# A nanobody against a carboxypeptidase regulatory-like domain

A tryptophan on a loop marks one end of the binding site on our target, a carboxypeptidase regulatory-like domain-containing protein from Geobacteraceae. Beyond it run two strands that mix hydrophobic and polar side chains.

Target sequence: MSEWEITRHQVAIAGKVTDSTTGRPLPGARISVSGLWDTLELNAALDGHFHVLDLENGTYHVEASMPGSGYGTGIKQVTITRNSEGKIQMAVAELQLACVH

Starting nanobody: QVQLVESGGGSAQPGGSLRLSCAVSGSISGLQAMGWFRQAPGKQRELVARINKKNGKINYADSVKGRFTISRDNGWNTVYLQSNSLKPEDSAVYYCNVAKLDYEEAGITQYWGQGTQVTVSS

In silico complex, binder last:
């Protein structure tokens, strides 16, 4: 592990949750990120964005939902890797939820 | 700001035991999980054991099940790893890890300690 990795945070997943028809952000969408061990949970911001920092290399499943809202779920698989300098190759998780009735 | 300090590493004989501790200083507001990872020379860092605070679930790597036990104090200020029946394959730097919601509540940040060496004679 390089000395700079000890003192620095890196974005692993940058995501956004939107309505698939309108493109508008879905504030507070529930996000789960499942990977090597267990699931981390957070809510998207008012503008629909969310972030996960410093994940280990590996494959992660990102799920977004709006419980009780009439939206379906969005699911995306992302893979976190590091280049030869140890920098995370940031994954983008854009999740578009369809309103289902 | 969170700072993690590991202790309890050292040398052991095969079949021995070590108890690792990780003291968490600073605010634990937004804490989601605490645990231990390890990295041997030339290998990727791997999960050893982790407790999810939100649902109480504990996960162990298959290679340590039945030999290692993770625990924590009531206040989530200290996480422990009781490492029994140690094998040479367990030799690695052990890192404490905390996953915590950031101040904006739209992100999760992982915090890592500096690591503590565990060496089991071959």
């Amino acid at each position: 592990m390089s000395e700079w990795e000890i003192t620095r945070h890196q974005v692993a997943i940058a995501g956004k949750v939107t309505d698939s028809t309108t493109g508008r952000p879905l504030p507070g969408a529930r996000i789960s990120v499942s990977g090597l061990w267990d699931t981390l949970e957070l809510n998207a911001a008012l503008d629909g964005h969310f972030h996960v920092l410093d994940l280990e290399n590996g494959t992660y499943h990102v799920e977004a939902s709006m419980p009780g809202s009439g939206y379906g779920t969005g699911i995306k698989q992302v893979t976190i890797t590091r280049n030869s300098e140890g920098k995370i190759q940031m994954a983008v998780a854009e999740l578009q939820l369809a309103c289902v009735h | 700001q969170v700072q993690l300090v590991e202790s309890g590493g050292g040398s052991a004989q095969p079949g021995g035991s070590l108890r690792l501790s990780c003291a968490v200083s600073g605010s634990i507001s937004g804490l989601q999980a605490m645990g231990w990872f390890r990295q041997a020379p030339g290998k990727q860092r791997e999960l050893v054991a982790r407790i999810n605070k939100k649902n109480g679930k504990i996960n162990y790597a298959d290679s340590v099940k039945g030999r290692f036990t993770i625990s924590r104090d009531n206040g989530w200020n200290t996480v422990y790893l009781q490492s029994n029946s140690l094998k040479p394959e367990d030799s690695a730097v052990y890192y404490c890890n905390v996953a915590k919601l950031d101040y904006e509540e739209a992100g999760i940040t992982q915090y890592w300690g500096q690591g503590t060496q565990v060496t089991v004679s071959s």

All structures and outcomes here are model predictions, untested by experiment. Numbering is sequential along each chain and follows no antibody scheme.

At the start, the binder's CDR3 loop pairs its backbone with target H51 and L53, while CDR2 meets the acidic target residues D38 and E41. Framework L47 rests against that tryptophan, target W37. Each round modifies the current lead, the best design so far.

## The CDR3 strand

Round 1 introduces A106Y and I108D, and predicted association is disfavored relative to the starting design. Both original residues hydrogen-bond to the target backbone, with A106 against target A45 and I108 against target L40, E41 and L42. The variant has no reliable pose. Crowding at 106 or a charge among the leucines could be responsible.

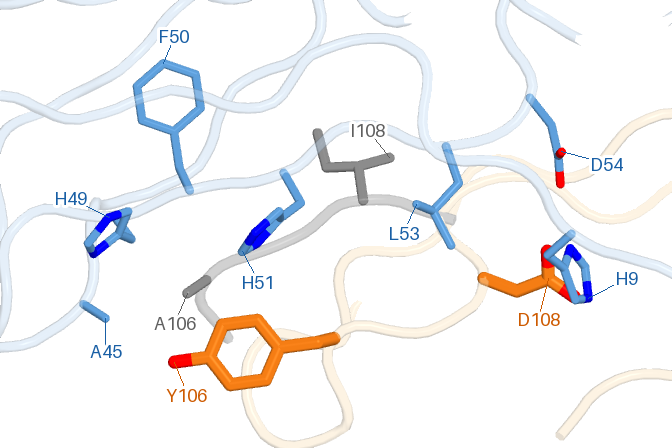
A106Y and I108D overlaid on the earlier pose near target A45, H51 and L53, with old side chains gray, new ones orange and target residues blue. Here and below, any dashes link polar atoms that lie close in one sampled model; only those that persist from model to model count as bonds in the text.

In round 2, G107T greatly boosts predicted binding. Glycine only grazes target L42 and H51, whereas threonine packs against target H51 and L53, and binder A106 gains target A44 and F50. Although binder R45 and A99 lose some packing, threonine adds surface and probably steadies the extended backbone. This becomes the current lead.

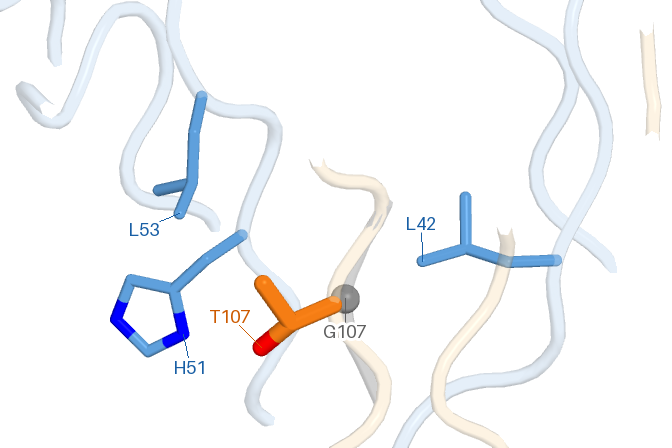
G107T beside target L42, H51 and L53.

Round 3's variant, L101P with A106Q, is expected to bind worse. Proline gives up leucine's contact with target L42, and glutamine keeps the backbone bond to target H51 but loses target F50. Either loss of hydrophobic packing could matter, and neither substitution is kept.

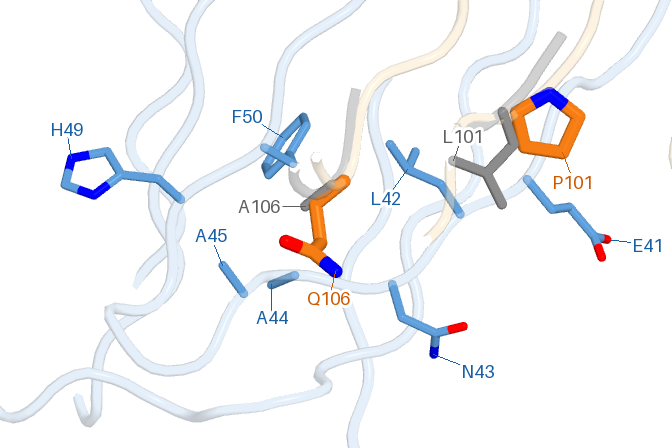
L101P and A106Q near target L42, A44, A45 and F50.

Round 4 evaluates T109A with Q110N, and the prediction is favorable. Alanine keeps target L53 while releasing target H9. Residue 110, which rested only against target D54, now also reaches target L55 and hydrogen-bonds to the backbone of target L53. Binder W112 gains a bond to the backbone of target D54. Longer strand pairing plausibly explains the gain, and both substitutions enter the lead, their separate effects unknown.

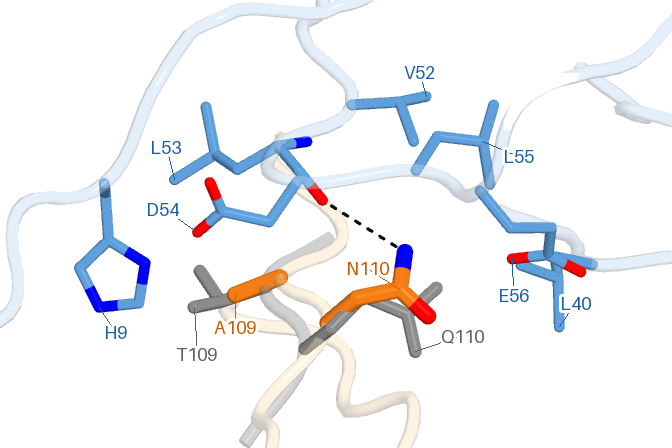
T109A and Q110N with target H9, L53, D54 and L55.

## CDR2 and the surface around target L40

For the binder carrying N52G, in round 5, modelled association is strongly disfavored. Asparagine hydrogen-bonds to target D38 and the backbone of target T39, while glycine makes no lasting contact. Binder K54 and A99 also lose packing, suggesting that N52 positions more than itself.

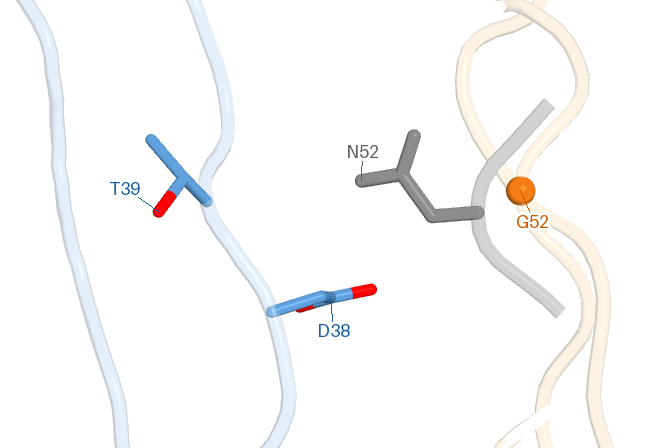
N52G beside target D38 and T39.

In round 6, R50W with K54L sharply reduces predicted binding. The salt bridges to target D38 and E41 vanish and the binder docks differently, with its tryptophan on target H9 and D54 and its leucine on target L40. The two positive charges may together help set the orientation.

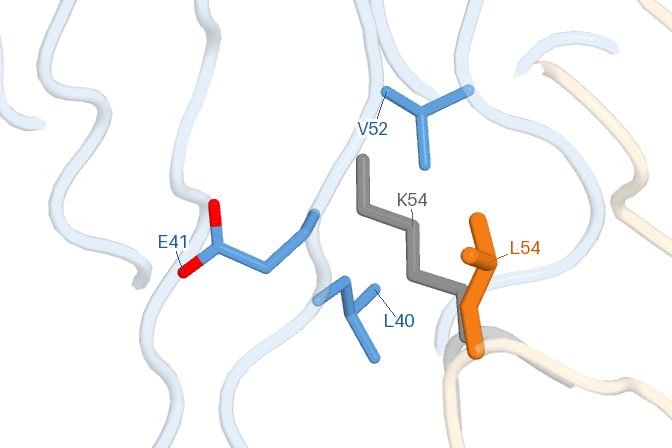
K54L near target L40, E41 and V52, with the old binder overlaid on the new pose.

Round 7's I108H variant, in CDR3, is expected to bind far worse. Histidine retains the backbone bonds and touches target L40 and V52, but loses target E41 and L42. Binder N52 also loses its bond to target T39. A polar ring seems poorly suited to this aliphatic patch.

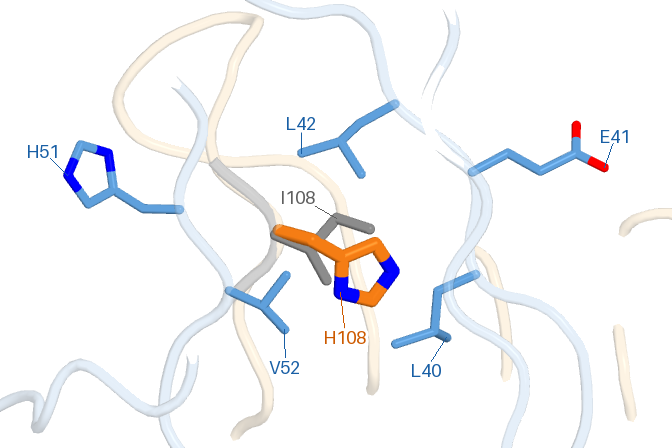
I108H among target L40, E41, L42 and V52.

Round 8 evaluates K54R, and the prediction is neutral. Arginine preserves the packing and salt bridge with target E41 and adds a bond to the backbone of target T39, without evident benefit. Either positive side chain appears adequate, and the lead keeps lysine.

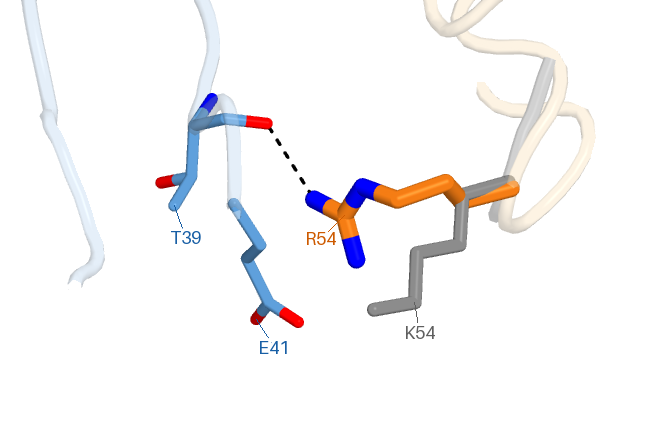
K54R beside target T39 and E41.

With N59S, in round 9, computed association is on par with the current lead. Serine, like asparagine, lies against target W37 and bonds to its backbone, so the smaller polar residue apparently does the same job. Asparagine stays.

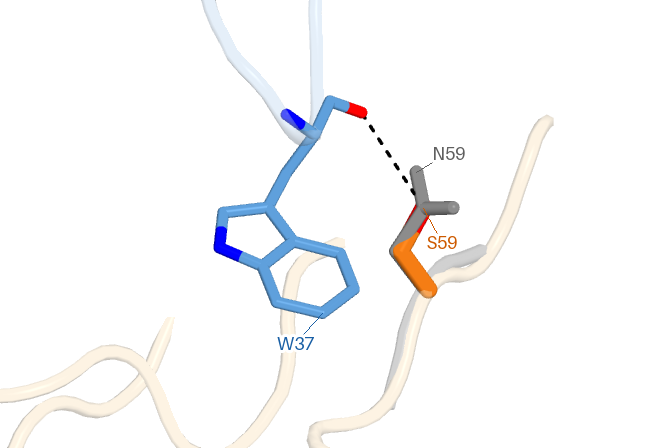
N59S beside target W37.

## The side chains of central CDR3

In round 10, T107S with I108V reduces predicted binding. Each side chain is one carbon smaller: serine loses target L53, and valine loses target E41 and V52. The backbone bonds at 108 survive, which points to thinner side-chain packing as the cost. The pair is dropped.

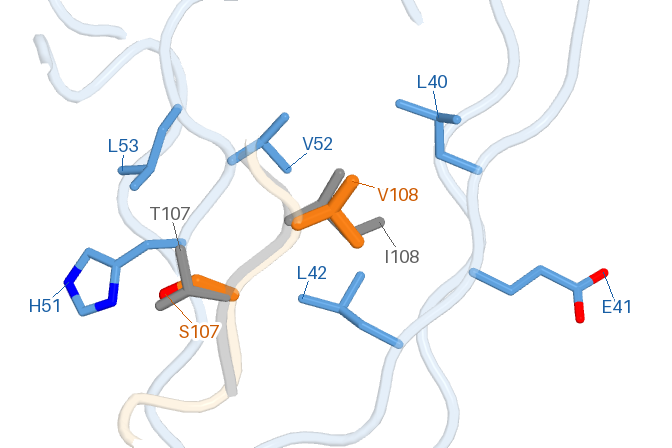
T107S and I108V with target L40, L42, V52 and L53.

Round 11's I108L variant is expected to bind better. Leucine keeps the backbone bonds and the contacts with target L40, L42 and V52, while leaving target E41. Binder T107 loses target H51, but binder Y103 now packs against target H9 and L53 and hydrogen-bonds to that H9. Leucine's different branching may let the loop settle more favorably. It joins the lead.

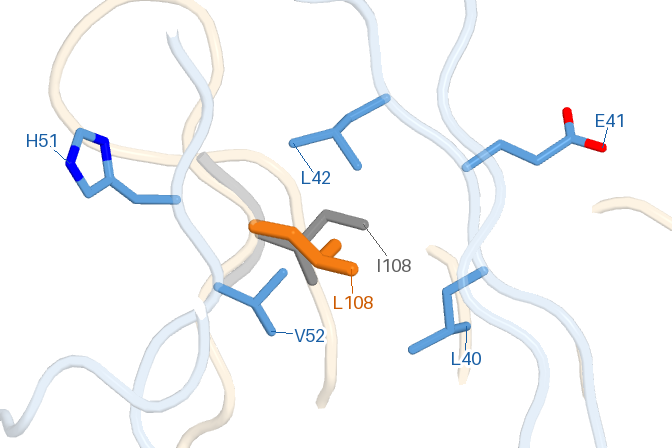
I108L among target L40, L42 and V52.

## CDR1 and the neighboring loops

Round 12 evaluates A33L in CDR1, and the prediction is strongly unfavorable. Alanine scarcely reaches target D38 and L40, and leucine packs against both. Yet binder N52 loses its bonds to target D38 and T39, even as binder N59 gains one to that aspartate. The added bulk seems to displace more valuable interactions.

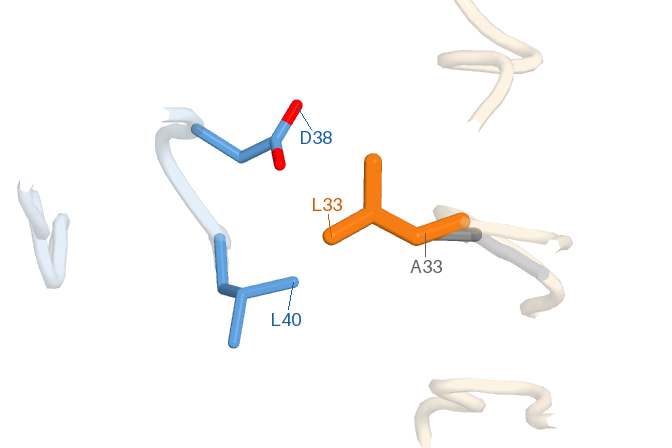
A33L beside target D38 and L40.

For the binder carrying L101Y in CDR3, in round 13, predicted association is disfavored. Tyrosine keeps target L42 and adds packing and a hydrogen bond with target N43. However, binder Y103 lets go of target H9 and L53, a loss that may outweigh the local gain.

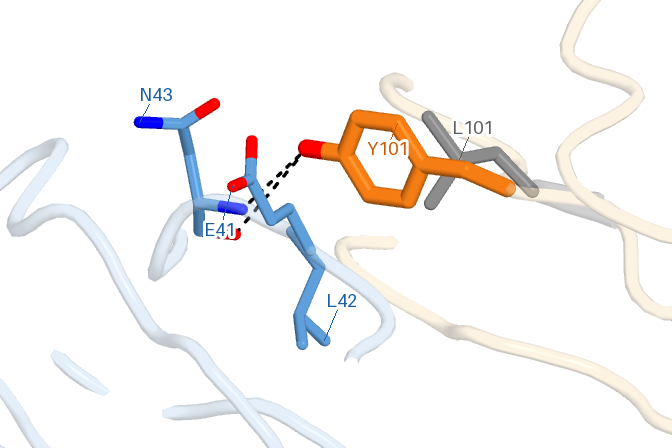
L101Y with target E41, L42 and N43.

In round 14, A33V with L108I reduces modelled binding. Valine meets target L40, while isoleucine loses target V52. Binder N52 again loses its bond to target T39, and binder Y103 leaves target H9. Reversing round 11 could account for the decline, so valine's own effect is uncertain.

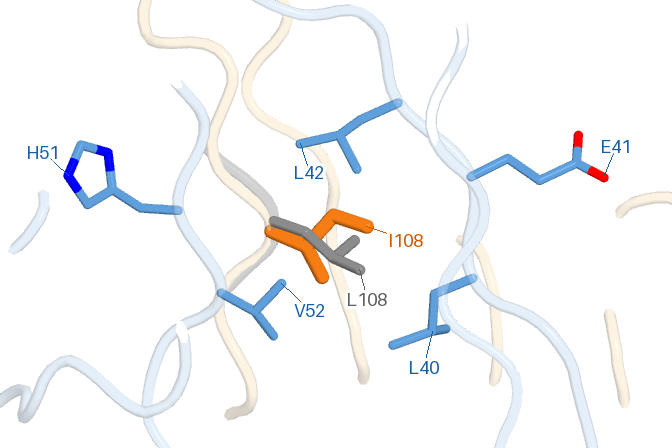
L108I among target L40, L42 and V52.

Round 15's I58T variant is expected to bind about equally. Neither side chain at this CDR2 position holds a contact with the target, which probably explains the tolerance, although binder Y103 loses packing against target H9. The lead is unchanged.

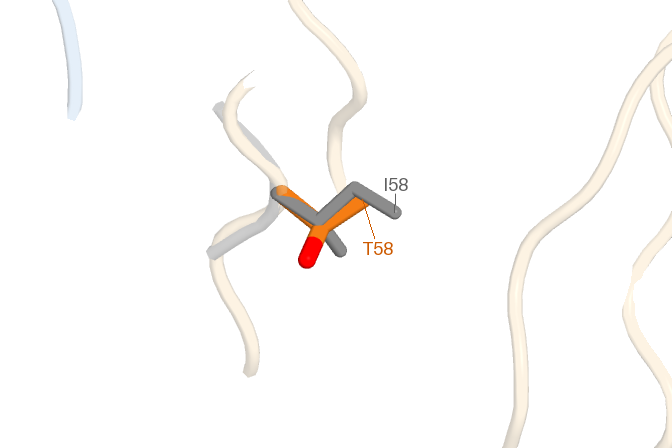
I58T, with no target residue near enough to draw.

Round 16 evaluates Q32W with A106V, and the prediction is strongly unfavorable. Tryptophan gains target L40 but forfeits glutamine's bond to the backbone of target E41. Valine loses target F50. Contacts shift farther away too, as binder N59 leaves target W37 and binder F37 and R50 meet it. Either larger side chain could be disturbing the fit.

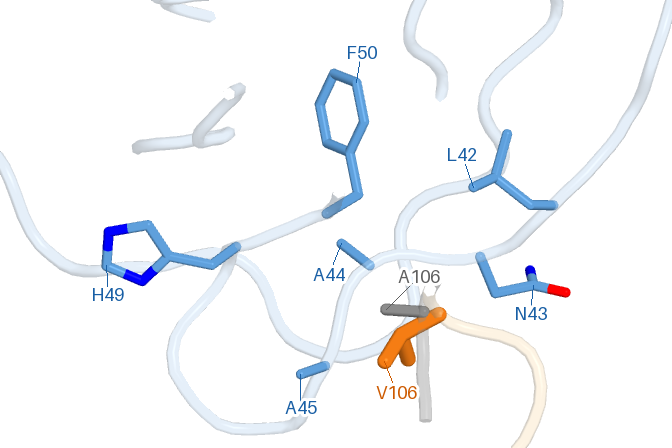
A106V near target A44, A45 and F50.

## The whole interface

The best design is the lead from round 11, carrying G107T, I108L, T109A and Q110N. It is predicted to bind far better than the start, with a confidently modelled interface.

Final sequence: QVQLVESGGGSAQPGGSLRLSCAVSGSISGLQAMGWFRQAPGKQRELVARINKKNGKINYADSVKGRFTISRDNGWNTVYLQSNSLKPEDSAVYYCNVAKLDYEEATLANYWGQGTQVTVSS

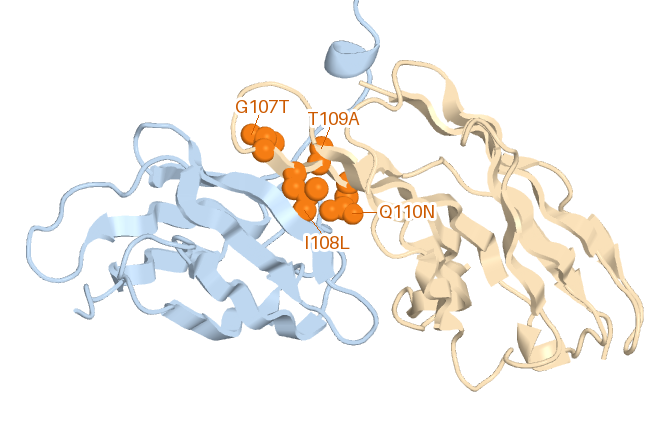
The final complex, with the target pale blue, the binder pale orange and the changed side chains as orange spheres.

The predictions favor a CDR3 that pairs with the backbone of target H51 and L53 through binder positions 106, 108 and 110. Along it, they prefer threonine at 107 against target L53, leucine at 108 among target L40, L42 and V52, and the combination of A109 and N110. Small A106 and aliphatic L101 are worth preserving, as is the reach of binder Y103 to target H9.

In CDR2, they favor N52 for its hydrogen bonds and positive side chains at 50 and 54 facing target D38 and E41. Lysine or arginine serves at 54, and asparagine or serine at 59. They argue against polar side chains at 108, bulk at 33, and replacing both CDR2 charges with hydrophobic residues. On this target, an added contact seems a poor trade when it unseats existing hydrogen bonds.